The target is a DUF2092 domain-containing protein from an Alphaproteobacteria bacterium.

Target sequence: MGQTLRAQQFSFQAKTIRVYAENNGEPLHIFHTLKVIVDRPSRAAAEVTGDDGEDKLIFDGKTLTLFSVTDKKYVSIPVPEGTIERMLKEAVGRIGVDFPLADFLSDAPNKAFLTGVTSGRVVNTVTIDGAPYLHLFFSQPPGIELELWVGKSEQALPRRLIVTYRSLPGEPNFIAEFSDWNFSVHPSDSDFTFQPPPGAVQVALKPPAATPPTKGKGSKQ

Starting nanobody, numbered sequentially along the chain: QVQLVESGGGLVQAGGSLRLSCAASRSIFPIYSMGWYRQAPGKQRELVADINIYESTNYADSVKGRFTIARDNAKNTAYLQMNSLKPEDTAVYYCNADLRNLFPRELWGQGTQVTVSS

The two are predicted to dock like this:
């Protein structure tokens, strides 16, 4: 997995599910579709669409832009060292952007994913859509459990990820299913250029109000 | 446009209790982190408590053990139970809603006054 995701250029799609709790402890869910393009070392773009609208992340090697398509609002953050790794630290660590797949964009995806992990094991081999996958289980304090399904081919691509927060009320989880891996993508400069559309307004940021449960580099607890 | 409306403020004697409520004027999809901030005259606004979508909470040291934040996502309402109130808790209390998808969204209420007499 980690060697494959260190590729210079690639794109993928993920369908994700998050859980949140009602006052009664009832688990409710929100669904997103993510589309991600990576152009190492210095450019990345992501689109998130789902129940809460449509957002974009655009990094051109100098400026990180976070754009709400739905609200027509954006923020612009300079990233002086111009790398994806630095951008992820700013977006997830300082700004608190909720990007649970950030580890897969890291310069060292396996190392980023395993950061803080204290144990791991192979659960089994399973078949998903007629192809074999290795089912991995990892534990990370405090009470974070990770399950990763990777293809048994040489690429070892992620197929499914589940993160469970055992120490939080309702033991919520995050589920991702990956598709449309493309290592022959030909990104253009326009994929990483932000021009504010008519009516879009630049806004200022504040620090995050709370630390969400997190997995990955640049994330806080 | 979505608005947050605080209620439950007022005048209370030291040692007393108040419960603040923060209601959205229309549904905020329940993925928002909710928080309470306060500002005394001549001071900067400071965090009092917040609660994320998983109900993980965070409190300022000055209120820990006395204040409790909760949320009711079906009603799009956050609550701050304030017990053992002290004169130094006197401030305008502001509700905050904060969404952390790729674009950070932020909403503020207009504030409710809490006055604690000695």
């Amino acid at each position: 997995m980690g060697q494959t995701l260190r590729a210079q250029q690639f794109s993928f799609q993920a369908k994700t599910i998050r859980v949140y709790a009602e006052n009664n402890g009832e688990p409710l869910h929100i669904f997103h579709t993510l589309k991600v393009i990576v152009d190492r070392p210095s450019r990345a773009a992501a689109e998130v669409t789902g129940d809460d609208g449509e957002d974009k992340l655009i990094f051109d090697g100098k400026t990180l832009t976070l754009f709400s398509v739905t609200d027509k609002k954006y923020v612009s953050i300079p990233v002086p060292e111009g790398t994806i790794e630095r951008m992820l630290k700013e977006a997830v660590g300082r700004i608190g952007v909720d990007f649970p797949l950030a580890d897969f964009l890291s310069d060292a995806p396996n190392k980023a994913f395993l950061t803080g992990v204290t144990s791991g094991r192979v659960v089994n081999t399973v078949t998903i859509d007629g192809a074999p996958y290795l089912h991995l289980f990892f534990s990370q304090p405090p009470g974070i459990e990770l399950e990763l399904w990777v293809g048994k081919s040489e690429q070892a691509l992620p197929r499914r990820l589940i993160v469970t927060y055992r120490s939080l009320p309702g033991e919520p989880n995050f589920i991702a299913e990956f598709s449309d891996w493309n290592f022959s993508v030909h990104p253009s400069d326009s994929d990483f250029t932000f021009q504010p559309p008519p009516g879009a307004v630049q806004v200022a940021l504040k620090p995050p109000a709370a630390t969400p449960p997190t997995k990955g580099k640049g994330s806080k607890q | 446009q979505v608005q947050l409306v605080e209620s439950g403020g007022g005048l209370v004697q030291a040692g007393g209790s108040l419960r603040l409520s923060c209601a959205a004027s229309r549904s905020i999809f329940p993925i928002y982190s909710m928080g309470w901030y306060r500002q005394a005259p001549g001071k900067q606004r400071e965090l009092v408590a917040d609660i994320n979508i998983y109900e993980s909470t965070n409190y300022a040291d000055s209120v820990k053990g006395r204040f409790t934040i909760a949320r009711d996502n079906a009603k799009n309402t956050a609550y701050l139970q304030m017990n053992s109130l002290k004169p130094e808790d006197t401030a305008v209390y502001y509700c905050n809603a904060d969404l952390r998808n790729l674009f950070p969204r932020e909403l503020w209420g207009q504030g409710t006054q809490v006055t604690v007499s000695s």

All structures and binding effects described here are predicted by computer, not measured in a laboratory.

Q: What does P104→I do to the nanobody, whose CDR3 proline rests against target L66 and L205?

A: The mutation is predicted to be harmful, and no reliable pose emerges. Isoleucine is also hydrophobic, so the loss may reflect its shape or the missing backbone restraint of proline.

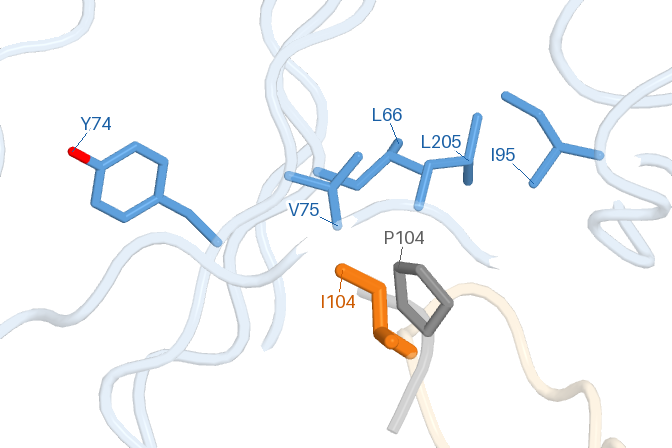
P104→I near target L66, I95 and L205, with the old side chain gray, the new one orange and target residues blue. In every panel, a dashed line is a polar contact in that particular model; only those that persist from model to model count as bonds in the text.

Q: CDR3's R105 forms salt bridges with target D55 and D71 and a hydrogen bond to S68. How does R105→M fare?

A: This mutant is predicted to bind more weakly, with its placement uncertain. Methionine cannot donate hydrogen bonds, which probably suits this polar patch poorly.

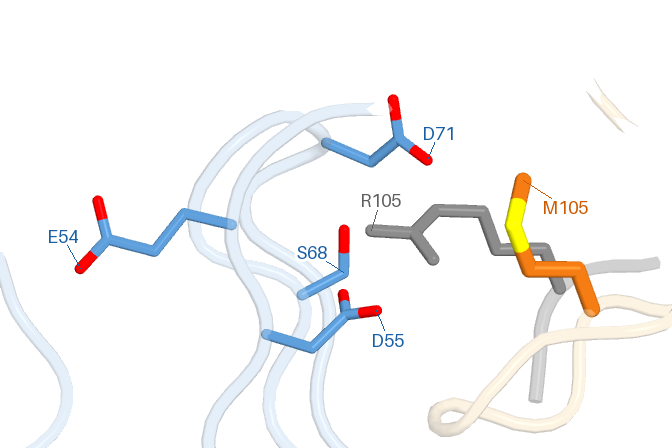
R105→M beside target D55, S68 and D71.

Q: What about S56→E + E106→D? In CDR2, S56 grazes target L168, while CDR3's E106 lies against target K206.

A: The pair is predicted to be helpful and becomes the incumbent, the best design so far. The pose shifts: D106 forms a salt bridge with target K206, and E56 brushes target K217. Binder R26 pairs with target E22, and framework Y37 hydrogen-bonds to the backbone of target P207. Better charge pairing may explain the gain, but neither mutation is tested alone.

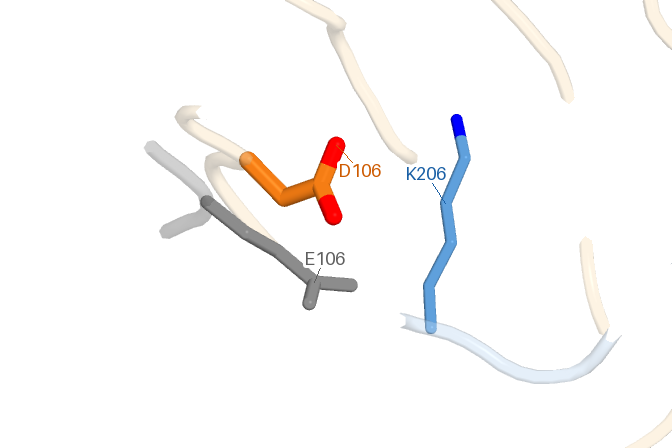
E106→D beside target K206.

Q: How does Y54→W + Y59→H + N101→G + R105→Y compare? CDR2's Y54 hydrogen-bonds to target Y165 and Q221, and Y59 has no steady partner. CDR3's N101 bonds backbone to backbone with target D98, and R105 holds target D55, S68 and D71.

A: The set is predicted to be harmless but no improvement, so the incumbent stays. W54 settles against target P142, I144, Y165 and L168, G101 keeps the backbone bond, and Y105 hydrogen-bonds to target D55 and S68. Binder D106 loses its salt bridge, so gains and losses may cancel.

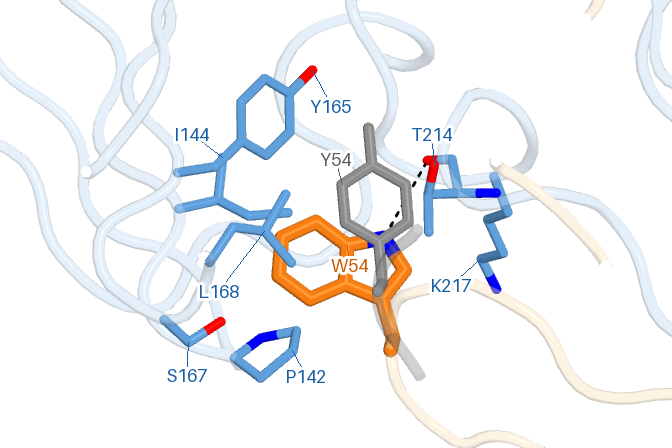
Y54→W among target P142, I144, Y165 and L168.

Q: F29 in CDR1 leans on target D52. What follows from F29→R?

A: Predicted binding is about the same, and the mutation is set aside. R29 forms a salt bridge with target D52 and a hydrogen bond to its backbone. These contacts bring no clear gain, perhaps because charged groups must shed water to pair.

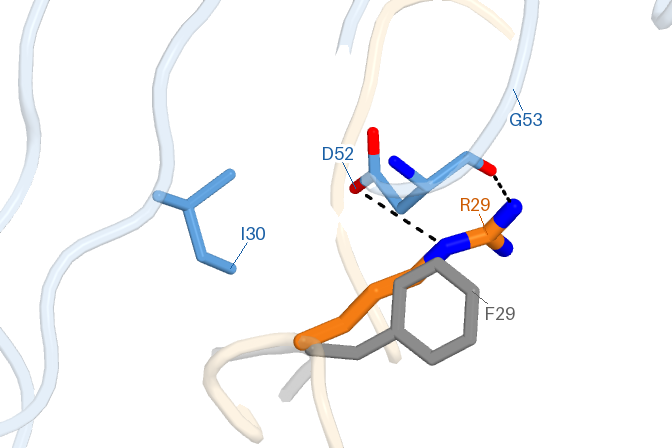
F29→R near target I30, D52 and G53.

Q: What happens with I28→T + F29→L + L102→F + F103→I? The CDR1 pair touches target D52. In CDR3, L102 sits against target strand residues including V48 and L57, and F103 against target L66, F67 and Y74.

A: Weaker binding is predicted, without a dependable pose. Reshaping two closely surrounded hydrophobic side chains could spoil their fit, though the CDR1 mutations may share the blame.

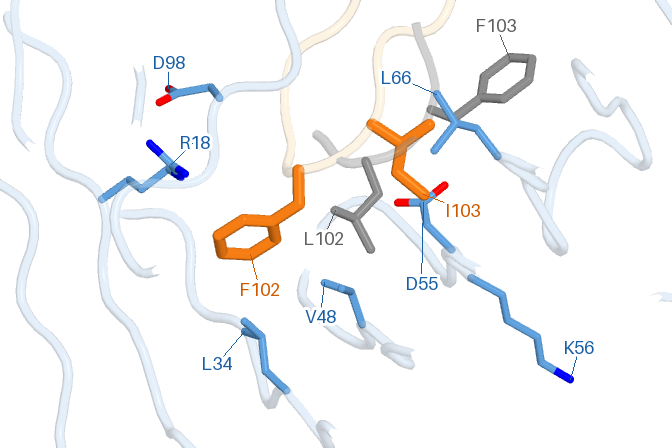
L102→F + F103→I near target V48, D55, K56 and L66.

Q: Binder D106 makes a salt bridge with target K206. What is the effect of D106→L?

A: It is predicted to be very harmful, and the complex cannot be modelled with confidence. Leucine is similar in size to aspartate but uncharged, suggesting that the acid matters near this lysine.

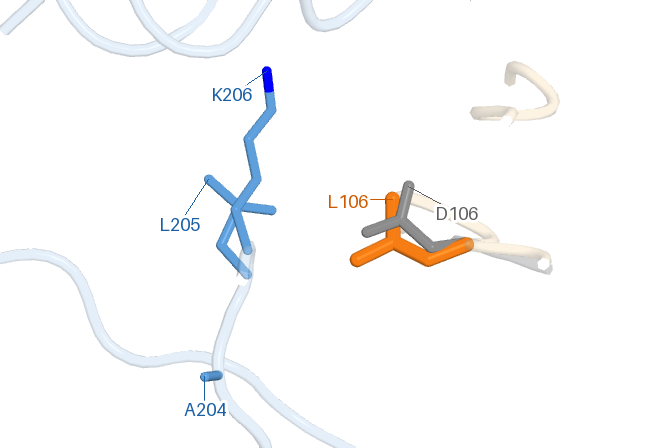
D106→L beside target A204, L205 and K206.

Q: And Y59→M + F103→Y? Binder Y59 makes no lasting contact, while F103 nestles among target L66, F67, S68, K73 and Y74.

A: The mutant is predicted to bind much more weakly and has no trustworthy pose. The added hydroxyl at 103 may lack room or a partner, although an indirect effect of M59 cannot be excluded.

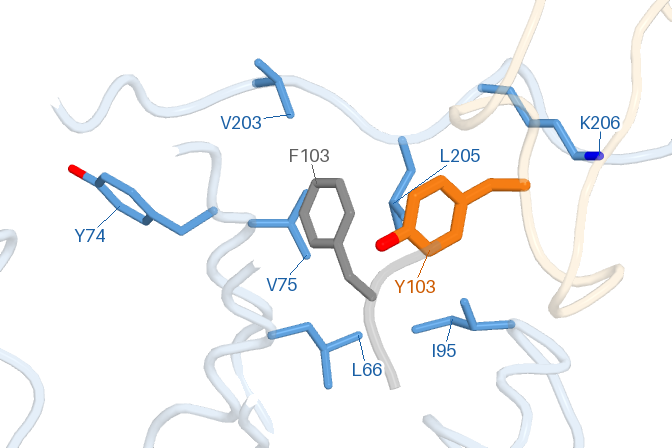
F103→Y, laid onto the earlier pose, near target L66, Y74, V75 and I95.

Q: Where does F29→S + P30→T + R105→V + D106→E lead? Binder F29 and P30 touch target D52 and R18 respectively, while R105 and D106 pair with the target's acidic patch and K206.

A: The combination is predicted to be strongly harmful, leaving the binding mode unresolved. Valine, like methionine, offers no side-chain hydrogen bond at 105. That is a plausible cause, but the other mutations may contribute.

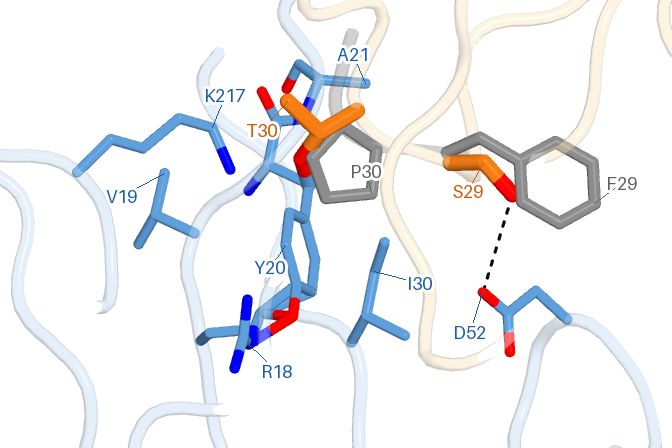
F29→S + P30→T near target R18, Y20, I30 and D52.

Q: What comes of R26→K + F29→H + N101→L + F103→I? In CDR1, R26 pairs with target E22 and F29 touches target D52. N101 bonds to the backbone of target D98, and F103 lies against the strands around target L66 and Y74.

A: Much weaker binding is predicted, with no convincing placement. Every mutant replacing F103 has lost ground, which hints that its ring matters, but none changes it alone.

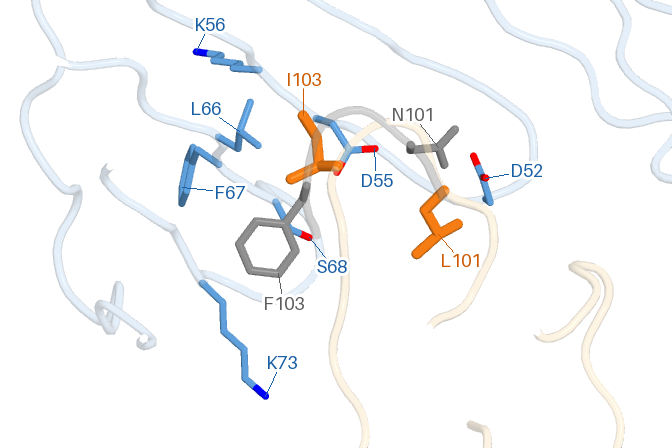
N101→L + F103→I near target D52, D55, L66 and F67.

Q: The backbone of S27 in CDR1 hydrogen-bonds to target Y20, and CDR3's R100 rests on target D98. How does S27→Y + R100→I do?

A: These mutations are predicted to be harmful, and the pose is in doubt. Removing a positive charge beside an aspartate may be costly, though its effect cannot be separated from the tyrosine's.

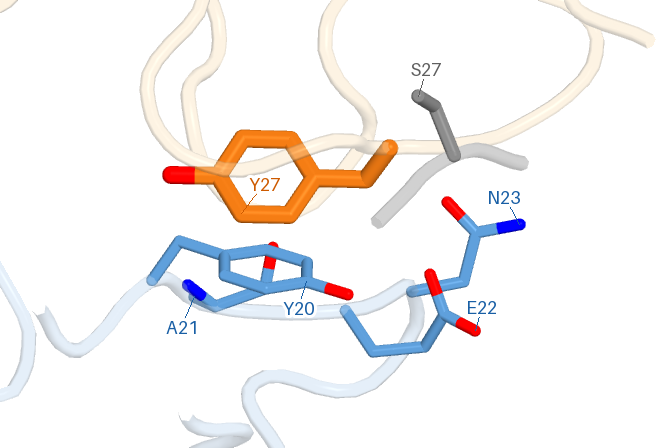
S27→Y, laid onto the earlier pose, near target Y20, A21, E22 and N23.

Q: What about S27→A + I28→F, where binder S27 bonds to target Y20 and I28 touches target D52?

A: The mutant is predicted to bind more weakly. In a shifted pose, F28 meets target I30 and A27 only skims target E22 and N23. Binder R26 loses its salt bridge and Y37 its hydrogen bond, so the new packing may cost more than it supplies.

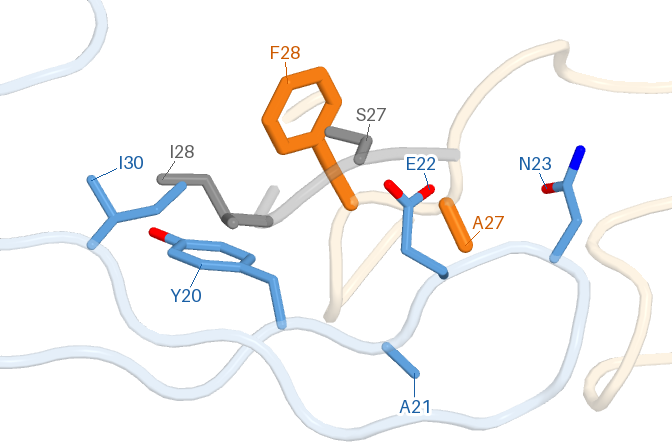
S27→A + I28→F near target Y20, E22, N23 and I30, with the old binder laid onto the new pose.

Q: How does I28→Y fare, replacing the same binder isoleucine next to target D52?

A: It is predicted to be harmful, and no clear pose is found. Together with the previous mutant, this suggests that an aromatic ring fits poorly here.

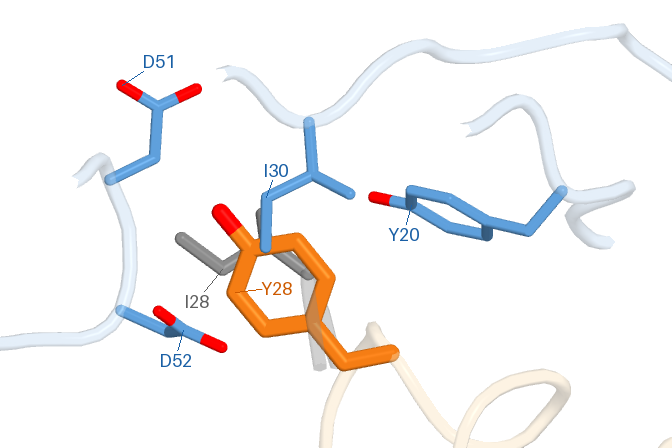
I28→Y near target Y20, I30, D51 and D52.

Q: Binder Y54 contacts target Y165, K217 and Q221, and D106 pairs with target K206. What does Y54→W + D106→K do?

A: Far weaker binding is predicted, with no credible arrangement of the complex. W54 appeared earlier in a harmless set, so the likelier cause is repulsion between the new lysine and target K206.

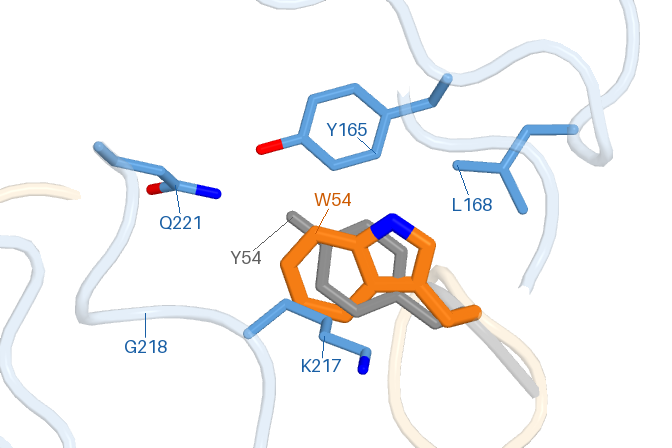
Y54→W, laid onto the earlier pose, near target Y165, L168, K217 and Q221.

Q: What results from F29→R + I31→V + Y32→S + N101→G? F29 touches target D52, its CDR1 neighbours I31 and Y32 have no steady partners, and N101 bonds to the backbone of target D98.

A: This mutant is predicted to bind more tightly and becomes the incumbent. R29 again pairs with target D52, G101 keeps the backbone bond, and binder L102 gains a backbone hydrogen bond to target D55. Since R29 alone made similar contacts without a gain, the contacts do not explain the improvement. The smaller side chains may help the loops settle.

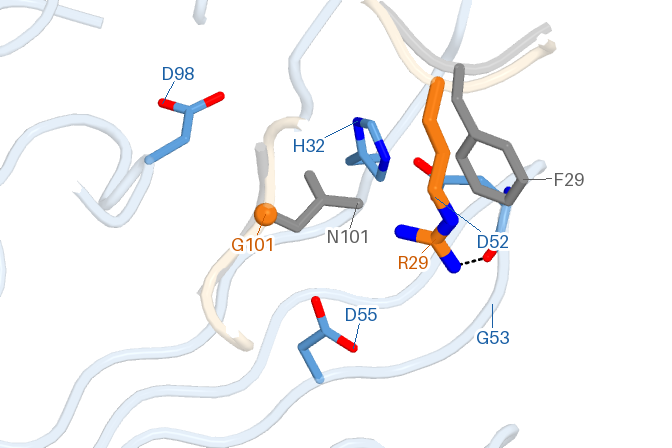
F29→R + N101→G near target H32, D52, D55 and D98.

Q: Binder S27 now only grazes target Y20 and E22, and G101 bonds to the backbone of target D98. What does S27→R + G101→A change?

A: The pair is predicted to be harmless, with no real gain, and is not kept. R27 forms a salt bridge with target E22 and a backbone hydrogen bond to target Y20, while A101 preserves the backbone link. Binder L102 loses its bond to target D55, possibly offsetting the additions.

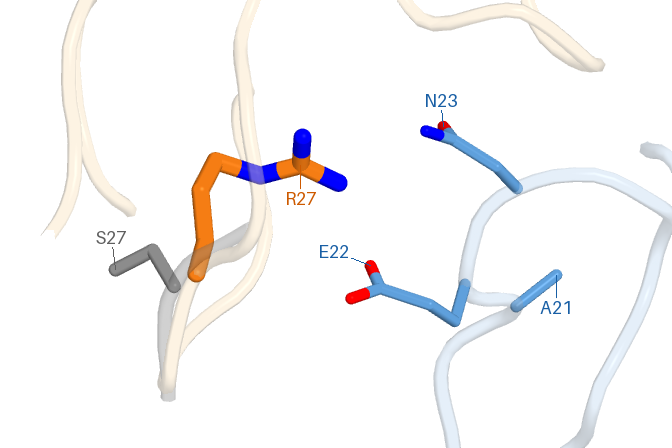
S27→R beside target A21, E22 and N23.

Q: What of D98→Q + P104→Y? The binder's own D98, in CDR3, barely reaches target K206, while P104 sits among target L66, V75, I95 and L205.

A: Predicted binding hardly changes, and the incumbent remains. The pose shifts, Y104 leaves the hydrophobic patch for target P208, and Q98 hydrogen-bonds to the backbone of target K206 and A209. Proline is thus replaceable in this setting, perhaps because new contacts compensate.

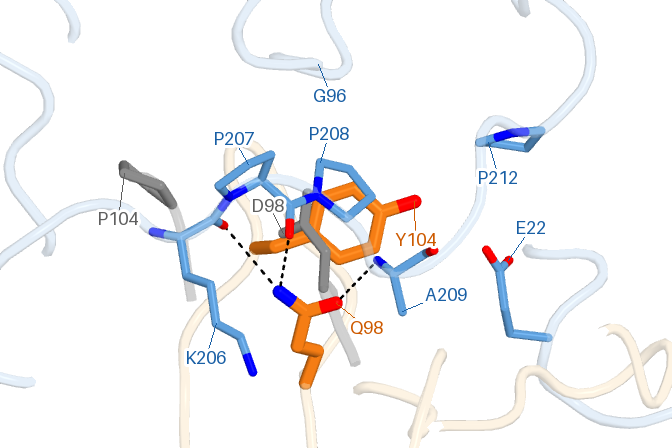
D98→Q + P104→Y near target K206, P207, P208 and A209.

Q: Binder R105 still has salt bridges to target D55 and D71 and a hydrogen bond to S68. What does R105→Y do by itself?

A: It is predicted to bind much more tightly and takes over as the incumbent. Y105 gives up the salt bridges, but both hydrogen-bonds to and packs against target D55 and S68. Binder I28 and P30 also gain contacts. Given the methionine result, this site seems to reward hydrogen bonding with close packing more than charge. The same tyrosine brought no net gain in an earlier set, so context probably matters.

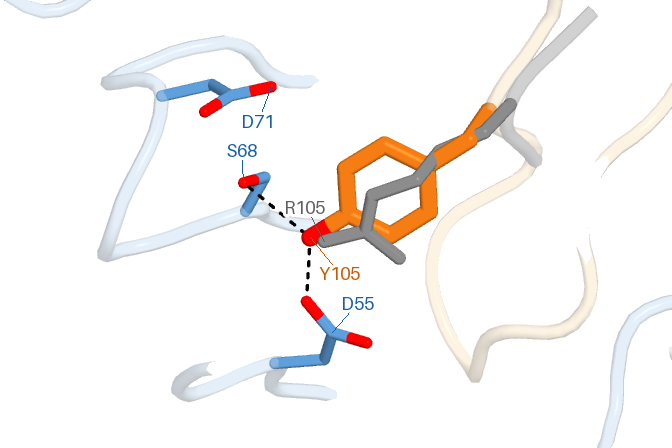
R105→Y beside target D55, S68 and D71.

That mutant is the overall best, carrying F29→R + I31→V + Y32→S + S56→E + N101→G + R105→Y + E106→D. It has a confidently modelled interface and is predicted to bind much more tightly than the starting nanobody.

Final sequence: QVQLVESGGGLVQAGGSLRLSCAASRSIRPVSSMGWYRQAPGKQRELVADINIYEETNYADSVKGRFTIARDNAKNTAYLQMNSLKPEDTAVYYCNADLRGLFPYDLWGQGTQVTVSS

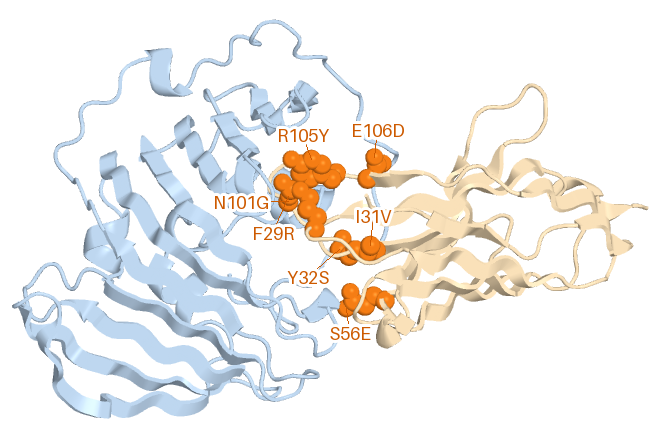
The final complex, with the target pale blue, the binder pale orange and side chains that differ from the start as orange spheres.

Q: What does this target want from a binder?

A: The predictions favor a CDR3 that lays hydrophobic side chains against the target's strands: L102 by target L57, F103 by target L66 and Y74, and P104 by target V75 and I95. Binder position 101 bonds through its backbone to target D98 and can be small. Position 105 does best with tyrosine, which both packs and hydrogen-bonds at target D55 and S68.

Around this core, the final model pairs opposite charges: binder R29 with target D52 and D55, binder R100 with target E22 and D98, binder E56 with target K217, and binder D98 with target K206. Aspartate is favored at 106, although it no longer makes that last salt bridge.

The predictions argue against nonpolar residues at 105, leucine or lysine at 106, aromatic rings at 28 and isoleucine at 104. Replacing F103 also looks risky, though that evidence comes only from combined mutations. An extra salt bridge is no guarantee of tighter predicted binding.